The target is pimelyl-ACP methyl ester esterase from Zoogloeaceae.

Target sequence: MSRPTLTLLHGWAMTPQAWAPLTAALGDAFTVNAPALPGHAGAAAVAPELRAWADAIASQLPDDGMLCAWSLGAMLALDIAVRHPRKVSRLVLIGATARFVSTADWPCALPADTVDAFRKGYAEACSATLKRFLGLQLLGEPARRTLQAELDAARQPHPDDAALPALVDGLELLANTDLRDHLAQVDQPCLLIQGRQDALMPVEAALRCAAALPHGRCEILESCGHAPLLSQPQRCAELIRAHAGV

Starting minibinder: SIDDRDDERYAQIRRAVIRFAFEGGANDDDFEALLDALVAFNRRFADDDDGDFSDDDIEAIEAILRMLMKAQ

Co-folded model of the target and the binder:
Amino acid sequence: MSRPTLTLLHGWAMTPQAWAPLTAALGDAFTVNAPALPGHAGAAAVAPELRAWADAIASQLPDDGMLCAWSLGAMLALDIAVRHPRKVSRLVLIGATARFVSTADWPCALPADTVDAFRKGYAEACSATLKRFLGLQLLGEPARRTLQAELDAARQPHPDDAALPALVDGLELLANTDLRDHLAQVDQPCLLIQGRQDALMPVEAALRCAAALPHGRCEILESCGHAPLLSQPQRCAELIRAHAGV
Amino acid sequence: SIDDRDDERYAQIRRAVIRFAFEGGANDDDFEALLDALVAFNRRFADDDDGDFSDDDIEAIEAILRMLMKAQ
Repeated sequence: MSRPTLTLLHGWAMTPQAWAPLTAALGDAFTVNAPALPGHAGAAAVAPELRAWADAIASQLPDDGMLCAWSLGAMLALDIAVRHPRKVSRLVLIGATARFVSTADWPCALPADTVDAFRKGYAEACSATLKRFLGLQLLGEPARRTLQAELDAARQPHPDDAALPALVDGLELLANTDLRDHLAQVDQPCLLIQGRQDALMPVEAALRCAAALPHGRCEILESCGHAPLLSQPQRCAELIRAHAGV
Repeated sequence: SIDDRDDERYAQIRRAVIRFAFEGGANDDDFEALLDALVAFNRRFADDDDGDFSDDDIEAIEAILRMLMKAQ
């Protein structure tokens, strides 16, 4: 029996363990694969360029599989879909944006000064900055405190309380990547799953991305922040199965 | 809630929270209390038939933020 393949790509500072609630909710509908980002969870480091990270991930993908990606992973998935189209039959993007840093014509993002403080904070005081980042992922969640333990268990370990080069690189990618001009090139059907309360990647960014995608649509989850895979895994599974036709 | 005024003021509060998280200091207990307060305000909003934040709710959130940012 040939079940469709689903690859799950996590976000910055997280690990494939973050997918556990969603994979449980998906049941046996898919053959699931969950690679780590470069330099996360023991994966080899790669040059600090979006295309280099995307190529490394694409080399692990089966042909014609479905790709579900979260946050920074969603930016990588967009690049993979354009440059390695035979690797991606359909996209699901969770907590996604085309550009993390705001500009005059892209206000649905974080100010440059705030992102600069984030990068400096991680480099100089990584443990405290990670705690704040993890808390922001759950902003808007009614069950924030309950979900915090799951999020903490799924994060990239920092045994020496020192900044990791791959996480520094990942923040550089967040700060410097602009995929707005790439969206029209994504030919695959693309579902965005977006928490209404997402503080890190605002809902308006997801709506603008969906509108720019040739075959895009966005499902907004109420009372939901940046981690729908953790807070509403059953709803995410329903949407993913429907998107795949299973 | 679709009221442009309430959405814009809440968006400003969220941006200030993010700035506090990355710029405002290392006091984890104050940050956690702020996040809990925002959950409580959102819960009250979800129970409102009109779906609007009151001016009092917005002012309370802004007062908490001013206290926390000033303490830094």

All structures here are computed, so every effect on binding is a prediction rather than a measurement.

What does A21Y/E23Y do to the starting binder?

It is predicted to weaken binding, so the start remains the incumbent, the best design so far. The binder's A21, in helix 1, lies against target R132 and L136, and its loop residue E23 against target A117. With both tyrosines, no reliable pose emerges. Crowding at position 21 is plausible, but neither mutation is tested alone.

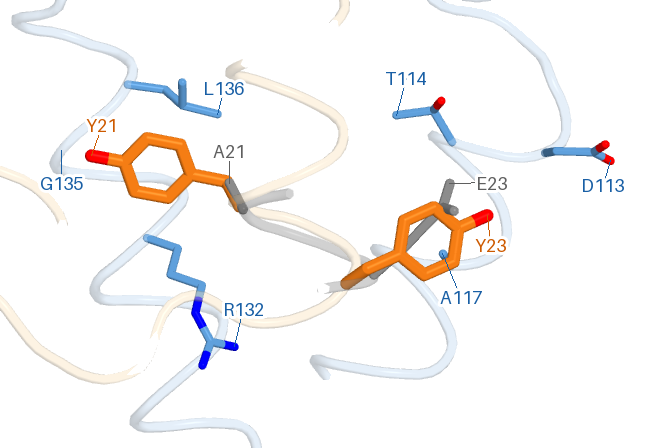
A21Y/E23Y near target T114, A117, R132 and L136, with old side chains gray, new ones orange and target residues blue. Here and below, any dashes link polar atoms that lie close in one sampled model; the discussion ignores those that don't recur across predictions.

How does I18W/A21L fare in helix 1?

This mutant comes out behind in the prediction and is dropped. The binder's I18 fits against target L110, L136 and A199, close to where A21 sits. Both replacements are hydrophobic but larger, and the binding pose becomes uncertain, suggesting that this patch has limited room.

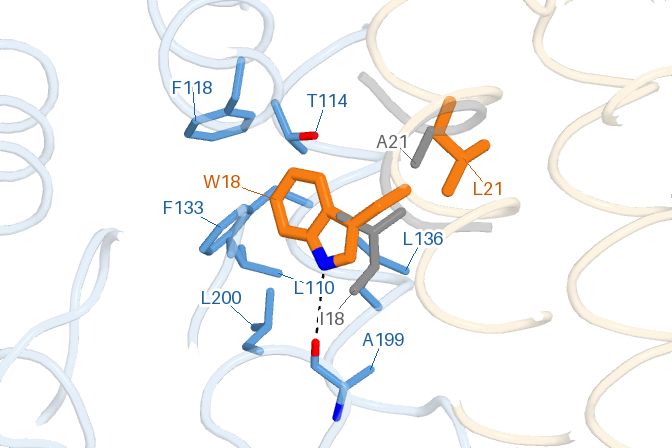
I18W/A21L with target L110, F118, L136 and A199.

What happens with L35P in helix 2?

Predicted affinity falls, and the incumbent stays. The binder's L35 rests on target G135 and R144, whereas the proline mutant cannot be placed with confidence. Proline shortens the side chain and lacks the backbone NH that a helix uses for hydrogen bonding, so it probably disturbs both packing and helix.

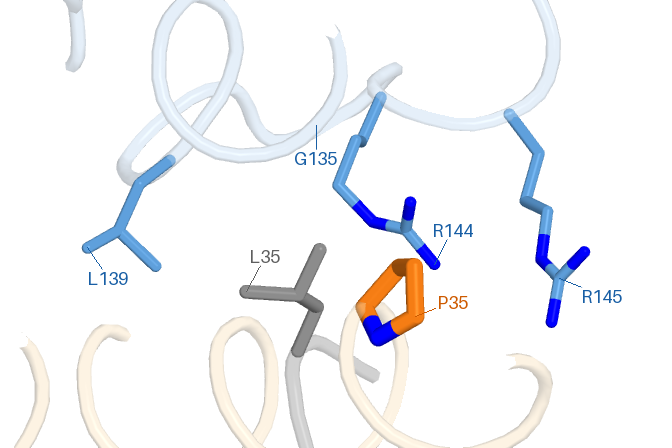
L35P overlaid on the earlier design's pose, near target G135, L139 and R144.

What is the effect of A21R/F31W?

The pair is predicted to be damaging and is not kept. Binder residues A21 and F31, from helices 1 and 2, both lean on target R132 and L136. The mutant has no dependable pose. Enlarging both may overfill their shared space, and the new arginine could also repel the target's R132.

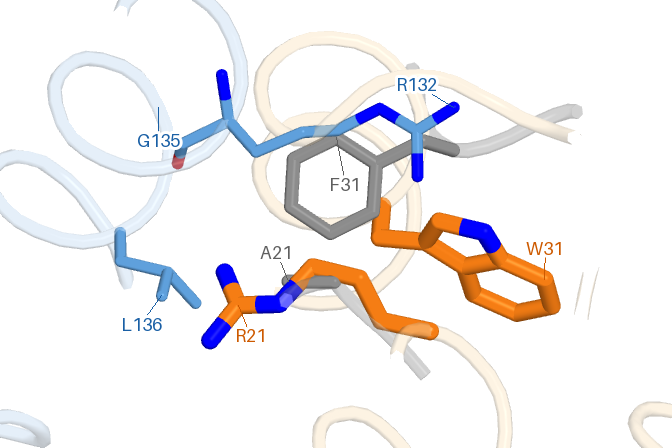
A21R/F31W laid onto the earlier design's pose, beside target R132, G135 and L136.

How does the binder respond to D28Y?

It is expected to be a weaker binder, leaving the incumbent in place. D28, in helix 2, forms salt bridges with target K131 and R132. Tyrosine is bulky and uncharged, and the model no longer settles on a pose. This single mutation suggests that the basic patch prefers an acidic partner.

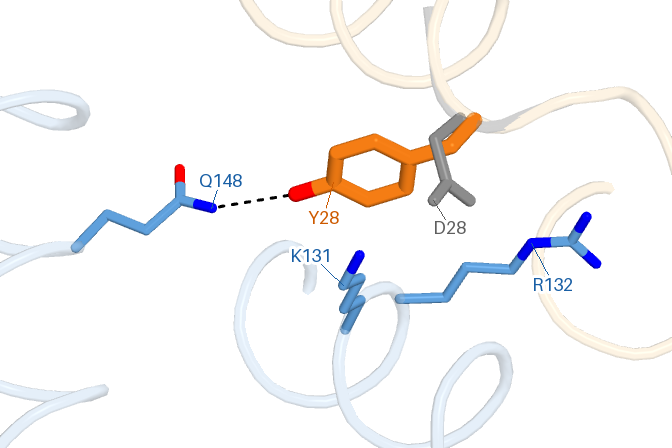
D28Y with target K131, R132 and Q148.

Does Y10E change anything?

It is predicted to be tolerated, with no clear gain, and is not adopted. The binder's Y10, in helix 1, only grazes target Q197, and glutamate makes no lasting contact. There is apparently little to lose here in the starting design.

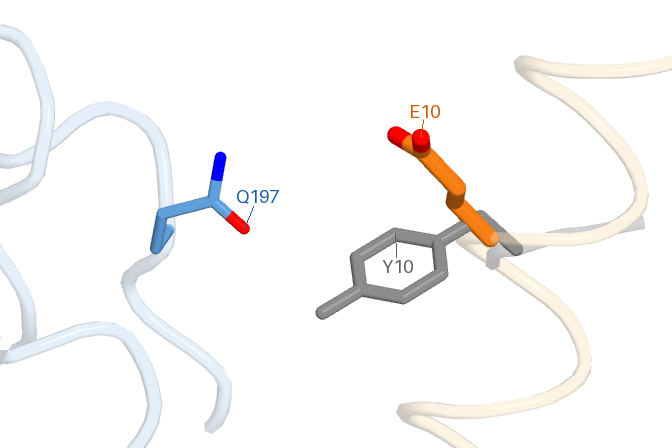
Y10E beside target Q197.

What comes of N27L/F31M/E32S/D36E?

The combination is predicted to weaken binding and is set aside. The binder's loop residue N27 merely brushes target R132, but in helix 2 its F31 packs against target R132 and L136, and its E32 and D36 pair with target R144 and R145. The mutant gives up an aromatic ring and one acid while lengthening the other acid. Its pose is unresolved, and no one mutation can be blamed.

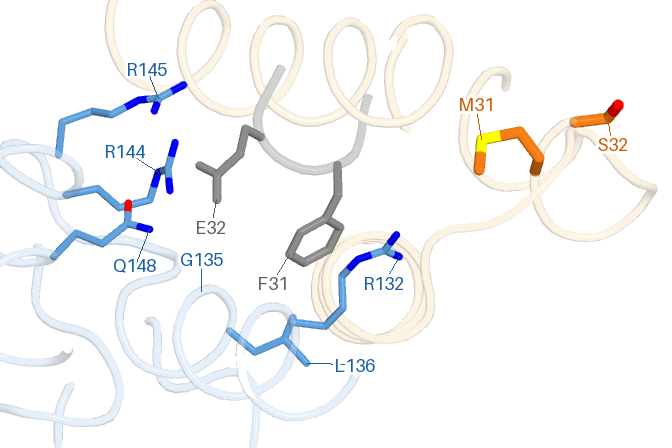
E32S and F31M superimposed on the earlier design's pose, with target R132, L136, R144 and R145.

Where does F20W/D36S stand?

It falls behind the incumbent in the prediction and is discarded. The binder's F20, in helix 1, scarcely reaches target R132, while D36 forms salt bridges with target R144 and R145. No convincing complex is found for the mutant. Losing the charge is the likelier cause, although the tryptophan may contribute.

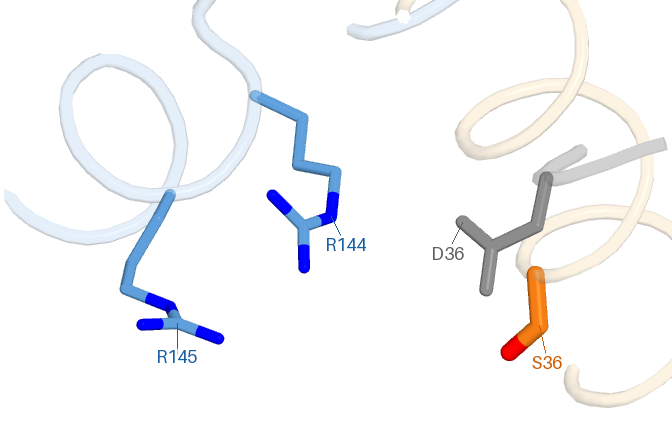
D36S facing target R144 and R145.

What does I18Y/F22D do?

Predicted affinity drops, so the incumbent is unchanged. The binder's F22, at the end of helix 1, nestles among target A117, F118, F133 and L136, adjoining the nonpolar patch under I18. The mutant's placement is unreliable. Burying an aspartate here would be costly, and tyrosine may be too large at 18.

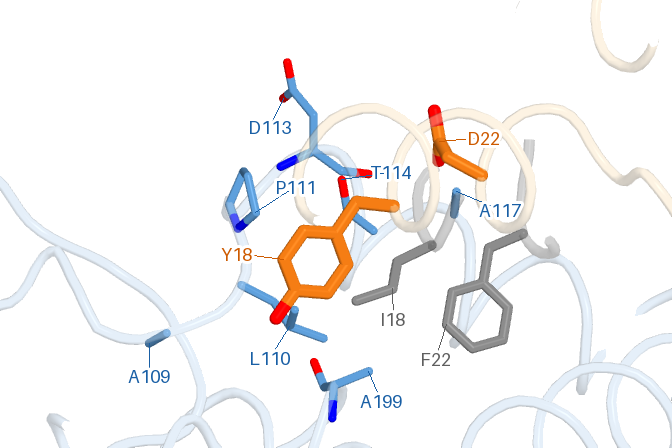
I18Y/F22D mapped onto the earlier design's pose, near target L110, T114, A117 and A199.

And F22L/N42G?

These are predicted to be tolerated, without displacing the incumbent. Binder L22 keeps target F118 and L136, trading A117 and F133 for L110 and T114. In helix 2, glycine gives up N42's faint contact with target G140 and Q197. Meanwhile, binder R19 gains a hydrogen bond to target T114, and binder I18 loses target L110. Leucine seems an adequate hydrophobic substitute in this setting.

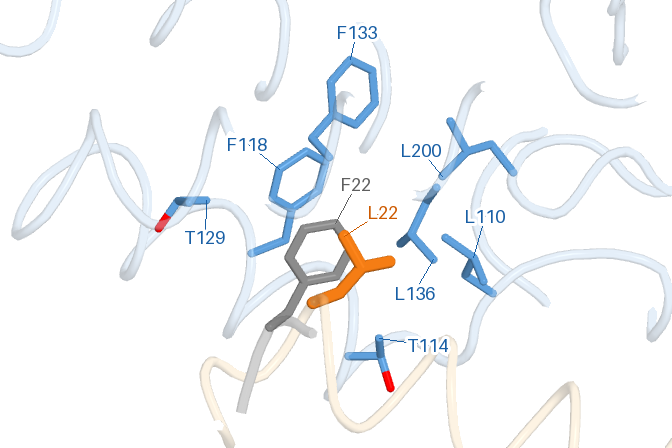
F22L among target L110, T114, F118 and L136.

How does R14L/V39A compare?

It comes out ahead in the prediction and becomes the incumbent. In helix 1, binder R14's hydrogen bonds to target Q197 give way to leucine packing on target L139 and Q197. In helix 2, A39 retains only a light touch on target P142 and R144, where valine packed. Binder N42 now rests on target G140, while binder L38 leaves target L139. Nonpolar contact at 14 or a closer approach by helix 2 might explain the gain.

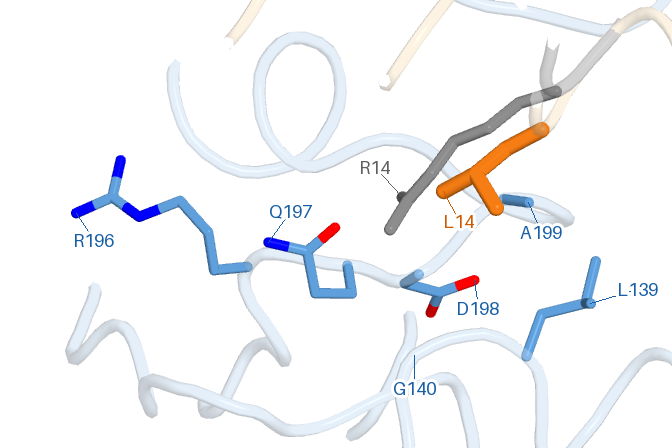
R14L with target L139, Q197 and A199.

What about F45R?

The mutation is predicted to be advantageous and is carried forward. Neither phenylalanine nor arginine at this helix 2 position holds a steady contact with the target, so the contacts do not explain the result.

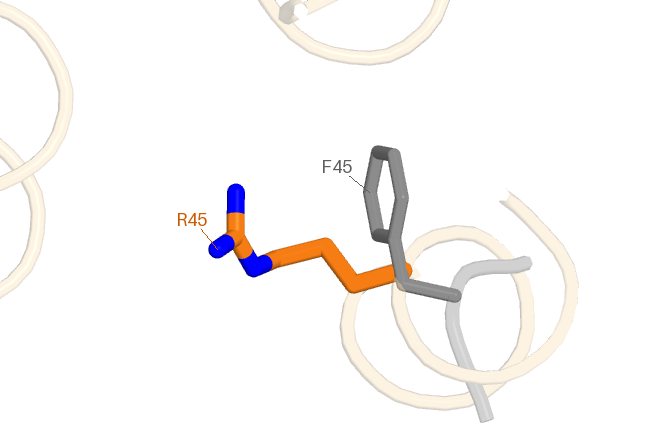
F45R, with no target residue close enough to be drawn.

What follows from F22I/L35H?

Predicted affinity falls sharply, and the mutant is rejected. In the incumbent, binder F22 lies on target T114, F118 and L136, and binder L35 on target G135, L139 and R144. The mutant lacks a trustworthy pose. Isoleucine branches near the backbone and may fit poorly, while histidine brings polarity to a packing site; their effects cannot be separated.

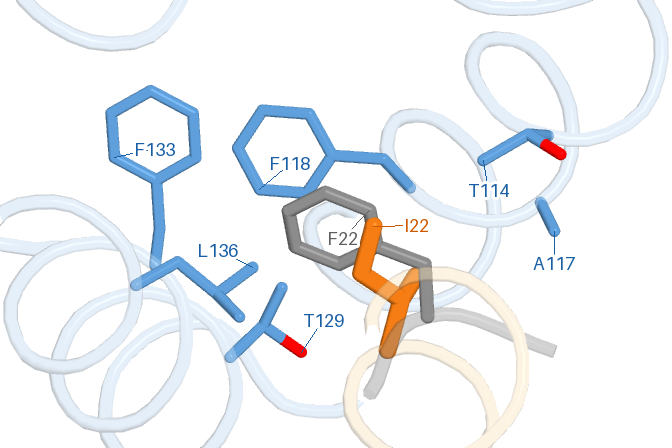
F22I among target T114, F118, F133 and L136.

How does L14Q/V17I perform?

It is expected to be a much stronger binder and takes over as incumbent. Binder Q14 keeps leucine's contacts with target L139 and A199 and adds a hydrogen bond to the backbone of target Q197. One turn along helix 1, I17 covers target L139 as valine did. Binder L38 now packs against target L139 and G140, and binder N42 hydrogen-bonds to the G140 backbone. Glutamine plausibly suits a spot that offers both nonpolar surface and exposed backbone, though the two mutations share the credit.

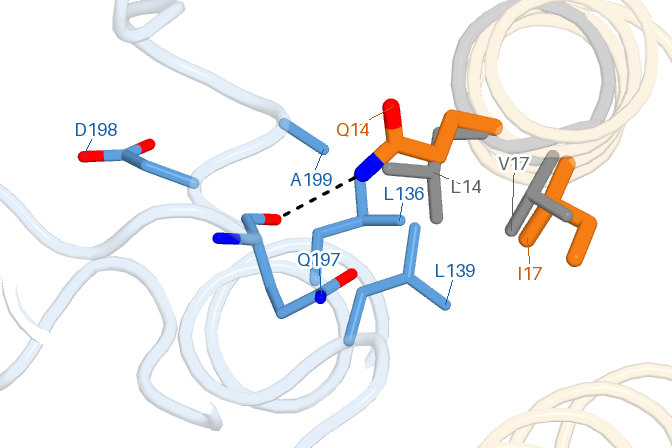
L14Q/V17I near target L139, Q197 and A199.

What is the result of D6L/Q14R/I18V/M69L?

The set is predicted to be damaging, and the incumbent holds. Binder positions 6 and 69, in helices 1 and 3, stay clear of the target, and V18 keeps isoleucine's partners. R14 still packs on target L139 and A199, and now on Q197, but lacks glutamine's backbone hydrogen bond. That loss is the most visible explanation, though it is not isolated.

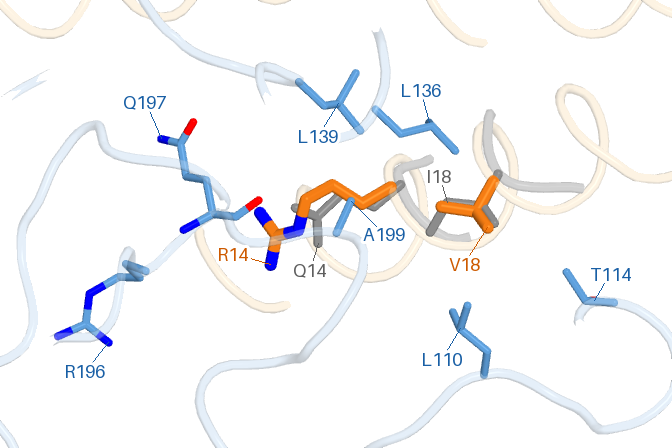
Q14R and I18V with target L110, L136, L139, Q197 and A199.

How does F22L/E23S/N42G/I64D turn out?

It lands far behind in the prediction and is not retained. Binder L22 exchanges target F133 for T114, S23 loses glutamate's hydrogen bonds to target T114, and G42 loses the bond to target G140. Binder I17 and L38 also shed contacts, although R19 gains some with target P111 and T114. Position 64 is off the interface, but an aspartate there could destabilize helix 3. Since F22L/N42G was tolerated earlier, the added mutations or the changed background probably matter.

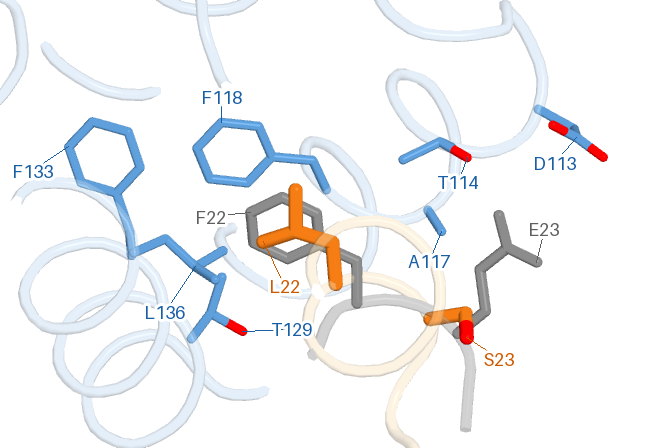
F22L and E23S near target T114, A117, F118 and L136.

What does F22Q/D36S bring?

It is predicted to weaken binding greatly, so the incumbent stands. Glutamine puts a polar amide where binder F22 meets target F118, F133 and L136, and serine removes the charge that binder D36 offers target R144 and R145. The pose becomes indeterminate, and either loss could be responsible.

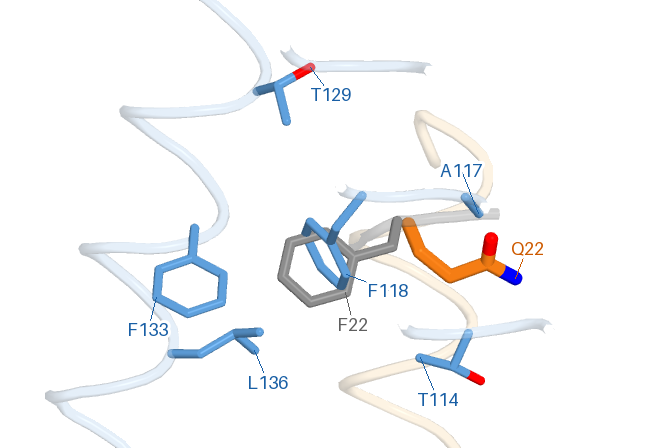
F22Q among target F118, F133 and L136.

What happens with I18V/A21G/L38M/N42G?

Predicted affinity rises, making this mutant the incumbent. Binder V18 still meets target L110, L136 and A199, and M38 keeps target L139 but not G140. G21 and G42 lose their predecessors' hydrogen bonds to target R132 and G140 and only skim the surface. Binder R19 gains a salt bridge with target D113 and F22 reaches target L200, while E23's hydrogen bonds to target T114 and D28's bridge to target K131 disappear. Smaller side chains may let helix 1 settle differently, but no single mutation can claim the gain.

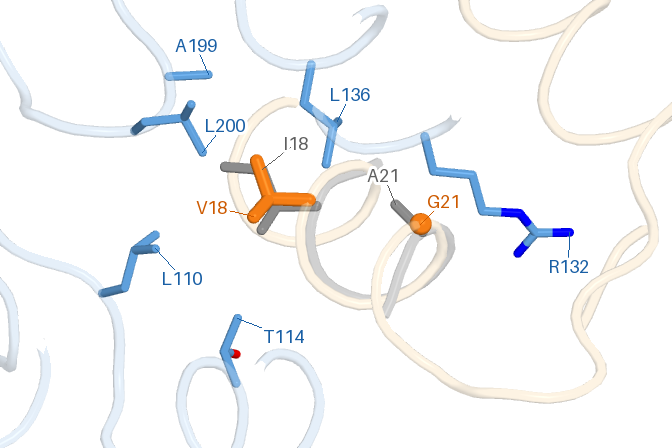
I18V and A21G with target L110, R132, L136 and A199.

Which design is best overall?

It is this last mutant, which differs from the start by R14Q/V17I/I18V/A21G/L38M/V39A/N42G/F45R. It is expected to be a far stronger binder, and its interface is modeled with confidence.

Final sequence: SIDDRDDERYAQIQRAIVRFGFEGGANDDDFEALLDAMAAFGRRRADDDDGDFSDDDIEAIEAILRMLMKAQ

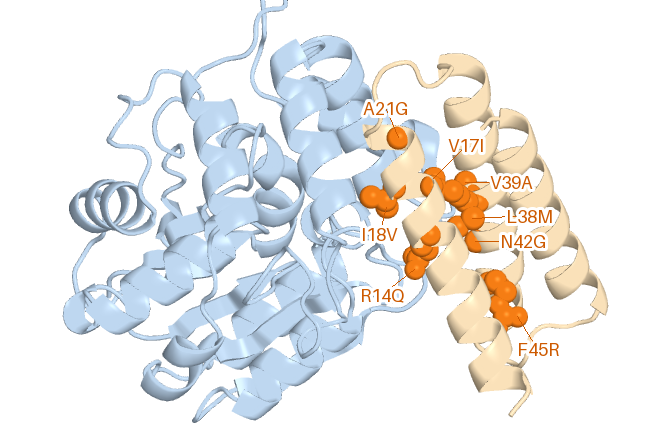
The final complex, with the target pale blue, the binder pale orange and side chains that differ from the start as orange spheres.

What does this target want from a binder?

The predictions favor a closely fitted hydrophobic center. Binder F22 sits among target A117, F118, F133, L136 and L200, with a modest aliphatic residue at binder position 18 and alanine or glycine at 21. Binder F31 and L35 continue the packing over target R132, G135, L136 and R144, while binder I17 and M38 cover target L139.

Around this center, the models favor matched polar partners: glutamine at binder position 14 for the backbone of target Q197, an acid at 28 for target R132, and acids at 32 and 36 for target R144 and R145. In the final model, binder R19 also pairs with target D113, and binder Y10, A26 and R43 hydrogen-bond to target Q197, R132 and P142, respectively. Binder D50 lies near the like-charged target E222, an untested possible liability.

The predictions argue against proline at 35 and tyrosine at 28, each tested alone. On the less direct evidence of combined mutations, they also disfavor bulky residues at 18 and 21, polar or charged residues at 22, and removing the acids from helix 2.